# An antibody Fv against an Arm DNA-binding domain-containing protein

The target was an Arm DNA-binding domain-containing protein from Bordetella hinzii.

Target sequence: MPIQVVPLTDARCRRAAFKLGGKNKLPDGGGLYLELKPNGSKTWRMRYVRPSTGKESTLTFGNYPAVSLAAAREKRAEAERKIAAGQDPDLKAAAPPPPPPPATTACRRTPSR

Starting Fv, numbered sequentially along each chain: VH: QVQLQQPGAEVVKPGASVRLSCKASGYTFRSYFMNWVKQRPGQGLEWIGNIVLRIGRINHNEKFKSKATLTADTSSSTAYMQLSSLTSDDSAVYYCARPTLYIGSFAYWGQGTTLTVSS VL: DVQMTQSPASLSVSVGETVTITCRASENIDDLLAWYQQKQGKSPQLLVYAADSLLAGVPSRFSGSGSGTQYSLKINSLQSEDFGSYYCQHSYDRVRTFGSGTKLEIK

In silico complex, binder last:
Amino acid sequence: MPIQVVPLTDARCRRAAFKLGGKNKLPDGGGLYLELKPNGSKTWRMRYVRPSTGKESTLTFGNYPAVSLAAAREKRAEAERKIAAGQDPDLKAAAPPPPPPPATTACRRTPSR
Amino acid sequence: QVQLQQPGAEVVKPGASVRLSCKASGYTFRSYFMNWVKQRPGQGLEWIGNIVLRIGRINHNEKFKSKATLTADTSSSTAYMQLSSLTSDDSAVYYCARPTLYIGSFAYWGQGTTLTVSS
Amino acid sequence: DVQMTQSPASLSVSVGETVTITCRASENIDDLLAWYQQKQGKSPQLLVYAADSLLAGVPSRFSGSGSGTQYSLKINSLQSEDFGSYYCQHSYDRVRTFGSGTKLEIK
């Protein structure tokens, strides 16, 4: 089952408002969503899995409309490239890169019968 | 398309060891963790552990730390789990499962290998 | 380690009824809670992640809710294909603890 969401539009971002008891996290794809807060602010967030630990965490990219939908998508794409390369995009959580695993893929094993 | 291929069945004797495999395709193998899950007949799901493929780190459920050894071969895109000192309690279906980059829960599952430990 | 308490262990219900399955964590897991469906003889399938986010293709009659230590999966207007077993799972830390499961059977 592919993991897909219907992307946001600028009109949707502009019109969305916090609703008590309703859905207040509007996904755009790739872990990116717009969080609607009771005070009326709208904040770009990105869910991700920390590459070194497997712990789920979130990034904050700033508030709509100062950070536009297009800009948020650019930030998500940059973060995704770092995560896929094994780098934590959260600078506060970044640790020195571990030694590469034995890159020699020489850990060859005879398959079980 | 993401696929995780596992052999359907394995039969082994008590006291032996077995190495179960999970061959991945349709994605960049090293970019994702590989998880292993045990399910005894008629029972619930138990997480065994995972391997963080890019750095080789292993995280275990403490219950399985001495039972299961997790490894991988990046050249063949295959994850392995070796189970040692087999007893009848080890008879179960074993799944491999993979998260995404932004969902730490298991979005993709293998079909499972049924392991029977029988004298 | 975070422990997961899932209830009920089983339910016997009819098509068209509404069911609620609950999962309690031993400590705050910050909405990092998933729900899986497993039909007999099949691999589990992820339905909900992050407490309330449905995967694409999951029918809208499913909904997840909760926060902190208490979470629920609700199935409105149960259909015949919804029978099977359901599991919660946290992804709060480096481990991935499952709840004990709920078997949903036809009355």
């Amino acid at each position: 089952m592919p993991i897909q969401v219907v992307p946001l539009t600028d009109a949707r971002c502009r019109r969305a408002a916090f609703k008590l008891g309703g859905k207040n996290k509007l996904p755009d794809g790739g872990g990116l969503y717009l969080e609607l807060k009771p005070n009326g602010s709208k904040t770009w967030r990105m869910r991700y899995v920390r590459p070194s630990t497997g712990k789920e965490s979130t990034l904050t990219f700033g508030n709509y409309p100062a950070v536009s939908l297009a800009a948020a998508r650019e930030k998500r794409a940059e973060a995704e490239r770092k995560i896929a390369a094994g780098q934590d995009p959260d600078l506060k959580a970044a640790a020195p890169p571990p030694p590469p695993p034995p890159a020699t893929t020489a850990c060859r094993r005879t398959p079980s019968r | 398309q993401v696929q995780l291929q596992q052999p359907g069945a394995e039969v082994v004797k008590p006291g032996a060891s077995v190495r179960l495999s999970c061959k991945a395709s349709g994605y960049t193998f090293r970019s994702y963790f590989m998880n292993w899950v045990k399910q005894r007949p008629g029972q619930g799901l138990e997480w065994i552990g995972n391997i963080v493929l890019r750095i080789g780190r292993i995280n275990h459920n403490e219950k399985f730390k001495s039972k299961a050894t997790l490894t991988a071969d990046t050249s063949s895109s295959t994850a392995y789990m070796q189970l040692s000192s087999l007893t009848s309690d080890d008879s179960a279906v074993y799944y491999c499962a993979r998260p995404t980059l932004y969902i730490g829960s298991f979005a993709y599952w293998g079909q499972g290998t049924t392991l029977t430990v029988s004298s | 380690d975070v422990q997961m308490t899932q209830s009920p262990a089983s339910l016997s219900v009819s098509v068209g009824e509404t069911v609620t399955i609950t999962c309690r964590a031993s400590e705050n897991i910050d909405d990092l809670l998933a729900w899986y469906q497993q039909k007999q003889g099949k691999s589990p399938q992820l339905l909900v992640y992050a407490a309330d986010s449905l995967l694409a293709g999951v029918p809208s009659r499913f909904s997840g809710s909760g926060s902190g230590t208490q979470y629920s999966l609700k199935i409105n207007s149960l259909q015949s294909e919804d029978f099977g077993s359901y599991y919660c799972q946290h992804s709060y830390d480096r481990v991935r603890t499952f709840g004990s499961g709920t078997k949903l059977e036809i009355k």

All structures and binding outcomes here came from computation, and none was measured.

## CDR-H3 and the VL loops

Under VH Y102F/VL S53N, the interface was predicted to become stronger. In CDR-H3, Y102 had rested against target G30 and G31, while F102 also reached target M46 and E80, as though losing the hydroxyl let the ring settle further in. In CDR-L2, S53 had grazed target R47, whereas N53 hydrogen-bonded to target K23. This mutant alone could not divide the credit, and both swaps entered the parent sequence.

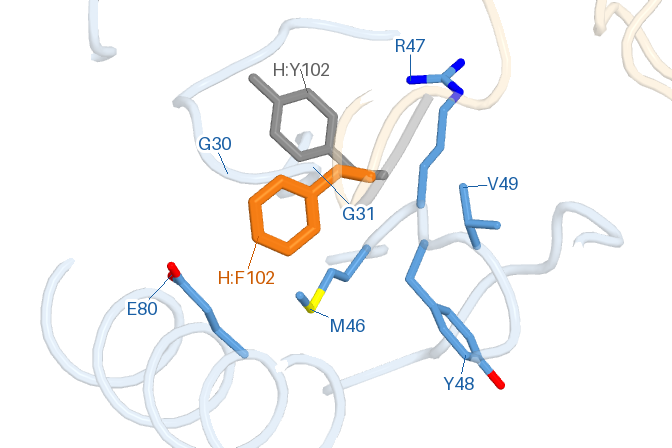
VH Y102F, with the old side chain gray, the new one orange, and target residues including G30, G31, M46 and E80 blue. Dashes in these pictures mark polar contacts in a single prediction; the text goes by what most predictions agree on, which may be fewer bonds.

The VL Y92P mutant seemed, in the model, to bind less strongly than the parent sequence. This CDR-L3 tyrosine had only brushed target K55, and proline made no lasting contact. Some contacts appeared elsewhere, but VH I55 left target S52. Proline restricts the backbone, which may have suited this loop poorly. Y92 stayed.

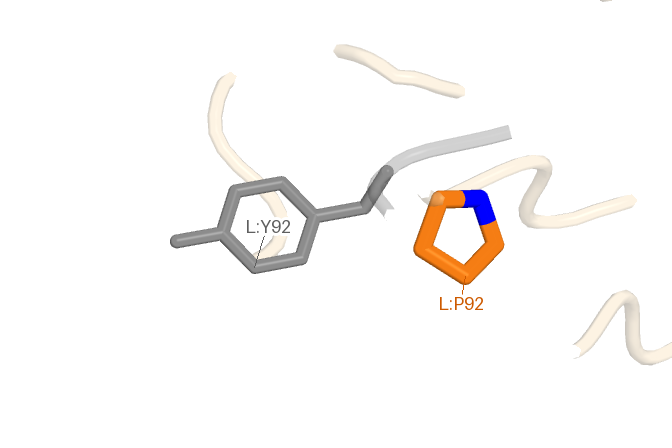
VL Y92P, with no target residue near enough to be drawn.

The VL L32A mutant gained predicted affinity and became the parent sequence. Both leucine and alanine lay against target E56 from CDR-L1, but with alanine the Fv repositioned. VL D30 gained a backbone hydrogen bond to target R47, and VL S91 a backbone-to-backbone bond with target E56, although VH F33 left target V49. The smaller side chain probably let VL approach the target's strands.

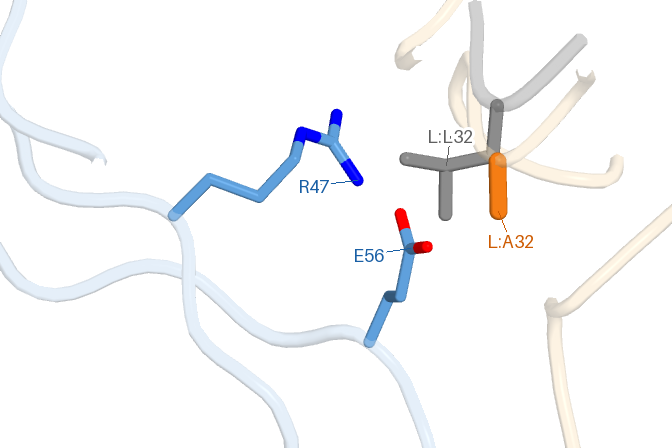
VL L32A beside target R47 and E56.

## The VH loops

With VH V52L, the computed interface grew stronger, and the swap was kept. Valine in CDR-H2 had scarcely reached target P51 and S52, while the longer leucine sat against P51, a good nonpolar partner. As the Fv adjusted, VH I55 met target P51 and G86, and VH F33 traded target T53 for V49. The extra reach appeared to consolidate a hydrophobic cluster.

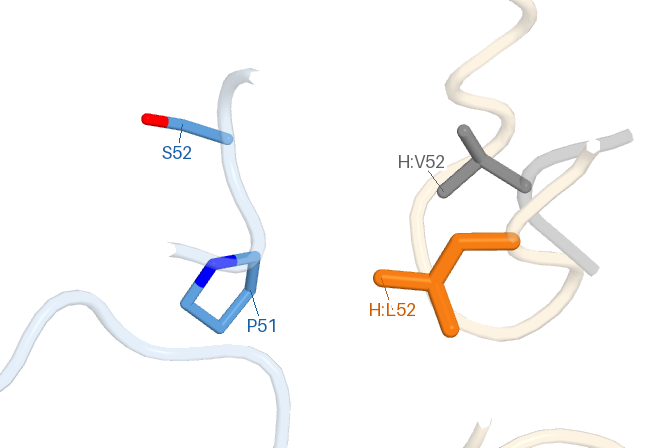
VH V52L beside target P51 and S52.

VH F102Y was predicted to bind far less strongly than the parent sequence. The restored tyrosine kept target G30 and G31 and touched I3, but lost M46 and E80. The Fv moved, separating VH S31 from target A84, VH F33 from target V49, and VH L52 from target P51. A hydroxyl is costly to bury without a partner, which could explain this. F102 stayed, and the result suggested that it had contributed to the first mutant's gain.

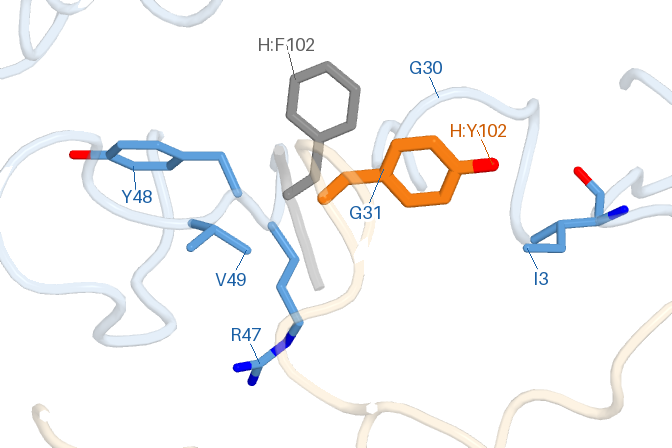
VH F102Y, with the old binder overlaid on the new pose, near target I3, G30, G31 and Y48.

The VH S31T mutant roughly kept its predicted affinity. Serine in CDR-H1 had hydrogen-bonded to the backbone of target A84, on a helix, whereas threonine simply leaned against that residue. The new contact may have offset the lost bond, and serine was retained.

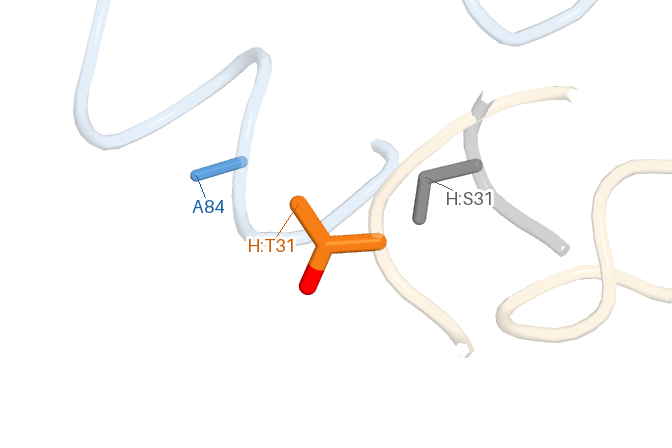
VH S31T beside target A84.

## The VL framework and CDR-L3

Under VL Y49M, the modelled interface became neither stronger nor weaker. The framework tyrosine had covered target I3, while methionine only skimmed target V5. VH I103 exchanged target I3 for R47, and VH S31 gained contact with target A84. VL A32 left target E56, and VL D52 lost its salt bridge to target K23. The contacts did not explain why these losses cost so little. Y49 stayed.

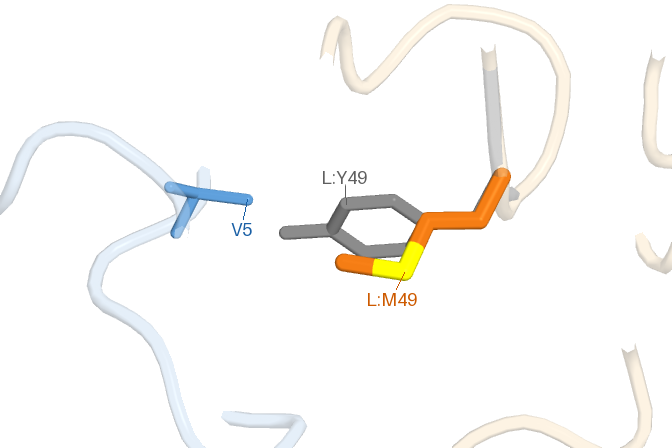
VL Y49M near target V5, with the old binder overlaid on the new pose.

The VL R94G mutant appeared in the prediction to bind more strongly than the parent sequence, and replaced it. Arginine and glycine alike made only glancing contact with target T53, G54 and K55, and the one addition was VH R57 settling against target S52. Removing a positive charge near target K55, or freeing CDR-L3, might have helped, but the contacts gave no clear answer.

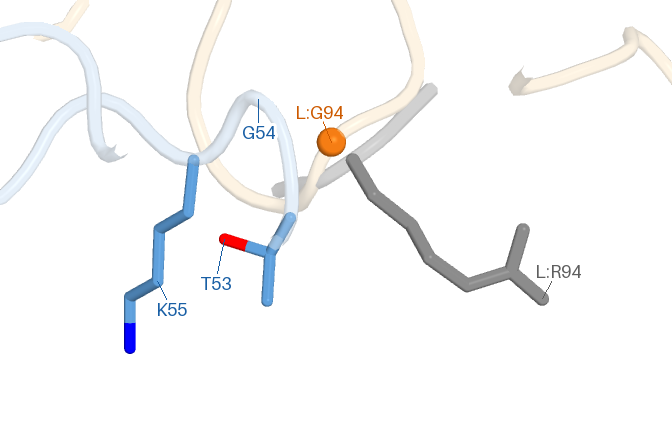
VL R94G near target T53, G54 and K55, with the old binder overlaid on the new pose.

## Around target residues 49 to 56

The VH R57H/Y108E mutant held about the same predicted affinity and was set aside. In CDR-H2, histidine preserved arginine's contact with target S52, including the hydrogen bond to its backbone, and added target T53. In CDR-H3, glutamate remained as marginal to target M1 and P2 as tyrosine had been. VH S31 also came against target A84. Both positions looked tolerant, though opposing effects could have cancelled.

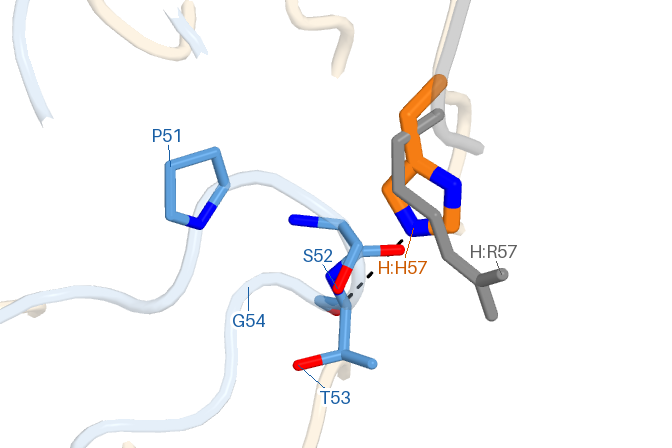
VH R57H beside target P51, S52, T53 and G54.

Under VH F33K, the interface was predicted to become far weaker. The CDR-H1 phenylalanine had covered target V49, P51 and G54. With lysine, the Fv could not be placed reliably, so no new contacts could be read. A flexible, charged side chain was presumably a poor substitute on this largely nonpolar patch, and F33 stayed.

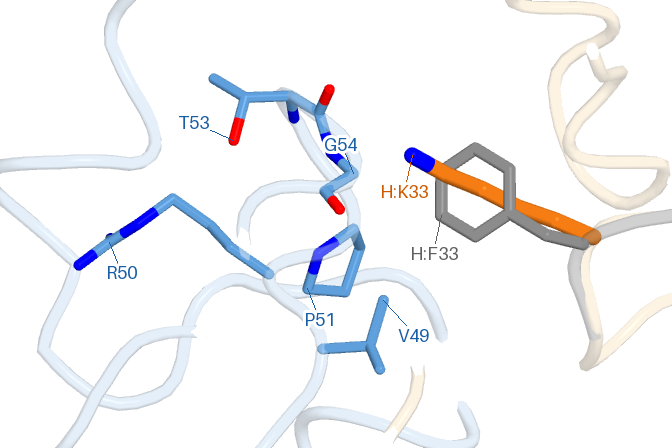
VH F33K laid onto the earlier design's pose, near target V49, P51 and G54.

VL S91Y seemed, by computation, to bind less strongly than the parent sequence. The CDR-L3 serine had held target E56 through both side-chain and backbone hydrogen bonds, while tyrosine merely pressed against it. The Fv moved, and although VH I55 met target S52, VH G104 lost its own bond to E56. The ring probably crowded this polar network, and serine was retained.

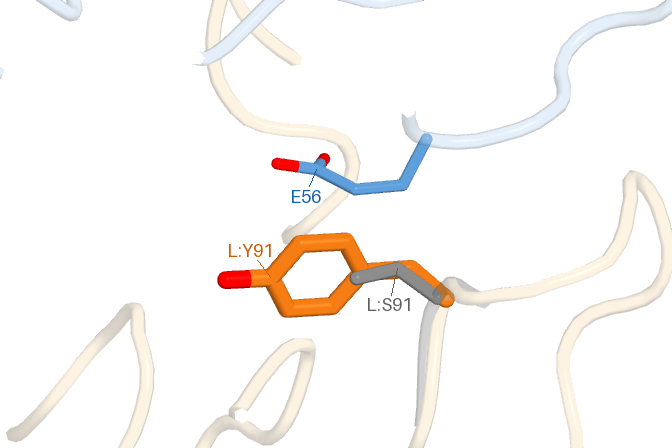
VL S91Y beside target E56.

The VH G104V mutant lost a great deal of predicted affinity and was rejected. Glycine in CDR-H3 had offered a backbone hydrogen bond to target E56, which valine replaced with contacts to target V49 and E56. The Fv was displaced, breaking the backbone bonds from VH F102 to target Y48 and from VL D30 to target R47, and pulling VL A32 off E56. There was apparently no room for a branched side chain.

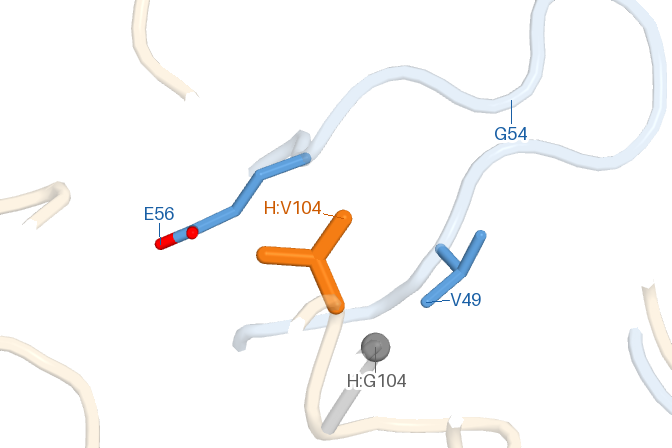
VH G104V among target V49, G54 and E56.

## The target helix and amino terminus

With VH S31N, the predicted interface stayed about as strong. Asparagine made the same hydrogen bond to the backbone of target A84 as serine had. Taken with threonine, this suggested that the position accepted various small polar residues. The parent sequence was unchanged.

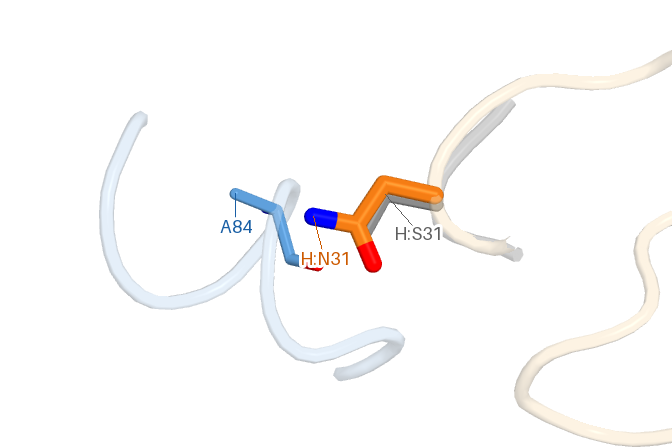
VH S31N beside target A84.

The VH Y108W mutant was expected to bind about as strongly as the parent sequence. Tryptophan, like tyrosine, only brushed target M1 and P2. The larger ring found no additional grip, consistent with a peripheral position, and it was not adopted.

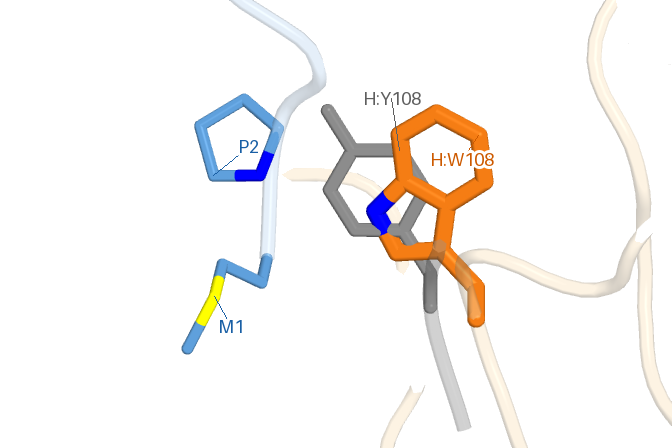
VH Y108W near target M1 and P2.

The VH I103V mutant essentially kept its computed affinity. Isoleucine in CDR-H3 had touched target I3 and R47, and the shorter valine retained only I3. The contact with R47 therefore seemed to add little, and isoleucine stayed.

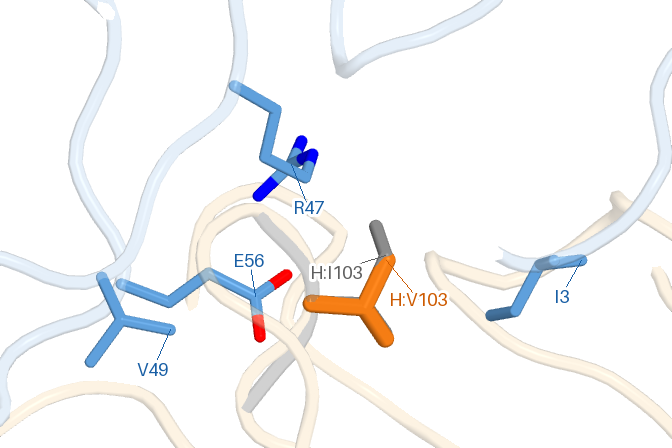
VH I103V near target I3, R47, V49 and E56.

## CDR-L1 and CDR-H2

Under VL D31Y, the modelled interface became weaker. The CDR-L1 aspartate had formed a salt bridge with target K25, whereas tyrosine only lay alongside the lysine. VL A50 also left target R47. New contacts from VH S31 to target A84 and from VL A56 to target Q4 apparently could not make up for the lost charge pair, and D31 was retained.

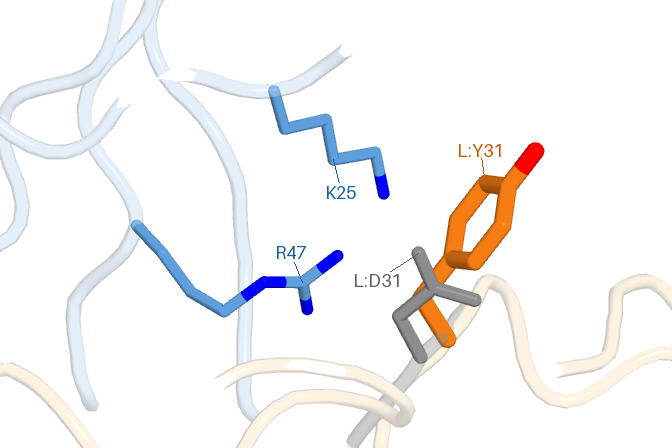
VL D31Y beside target K25 and R47.

VH I51V appeared in the model to bind about as strongly as the parent sequence. Neither residue at this CDR-H2 position made lasting contact with the target, which probably explained the indifference, even though the Fv moved. The swap was not kept.

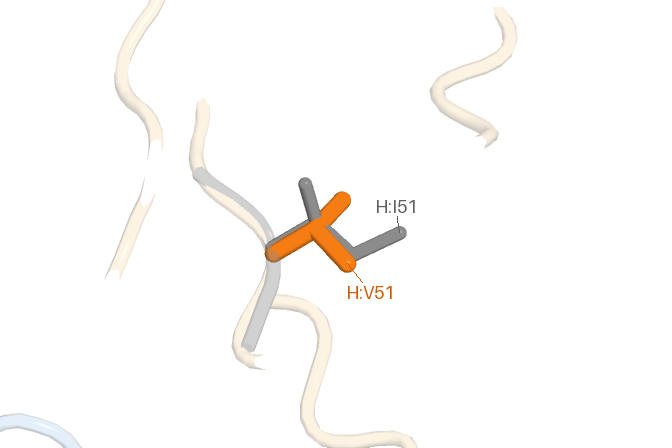
VH I51V, with the old binder overlaid on the new pose and no target residue near enough to be drawn.

## What the predictions favored

The best design combined VH V52L/Y102F with VL L32A/S53N/R94G. It was predicted to bind far better than the starting Fv, with a confidently modelled interface.

Final sequence: VH: QVQLQQPGAEVVKPGASVRLSCKASGYTFRSYFMNWVKQRPGQGLEWIGNILLRIGRINHNEKFKSKATLTADTSSSTAYMQLSSLTSDDSAVYYCARPTLFIGSFAYWGQGTTLTVSS VL: DVQMTQSPASLSVSVGETVTITCRASENIDDALAWYQQKQGKSPQLLVYAADNLLAGVPSRFSGSGSGTQYSLKINSLQSEDFGSYYCQHSYDGVRTFGSGTKLEIK

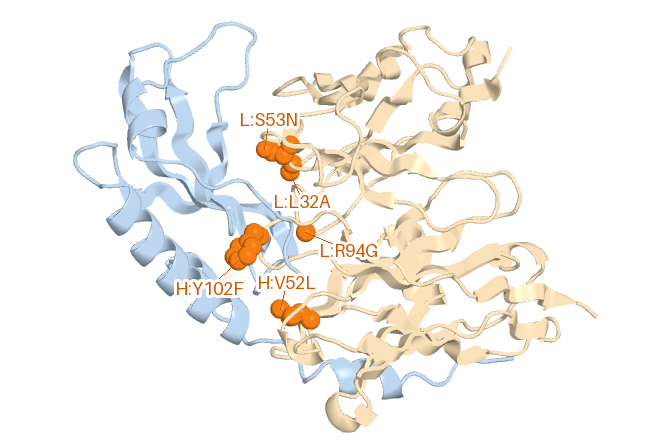
The whole final complex, with the target pale blue, the binder pale orange, and the side chains that differ from the start as orange spheres.

The predictions favored hydrophobic side chains at the center: phenylalanine at VH 102 against target G30, G31, M46 and E80, phenylalanine at VH 33 over target V49 and P51, and leucine at VH 52 against P51. Beside them, the backbones of VH L101 and F102 bonded to the target strand at V49 and Y48.

Around target E56, they favored small residues, with glycine at VH 104 and serine at VL 91 supplying hydrogen bonds and alanine at VL 32 leaving room. Glycine was also preferred to arginine at VL 94, for less clear reasons. Facing the target's lysines, aspartate at VL 31 was favored for K25, while VL D52 and N53 met K23, though neither was tested alone. VH 31, 51, 103 and 108 and VL 49 tolerated the swaps tried without benefit.

The predictions argued most strongly against tyrosine at VH 102, lysine at VH 33 and valine at VH 104. They also disfavored tyrosine at VL 31 or 91 and proline at VL 92. Overall, they favored a binder that covered the nonpolar patches, paired a negative charge with target K25, and stayed compact enough for its backbone to reach the target's strands.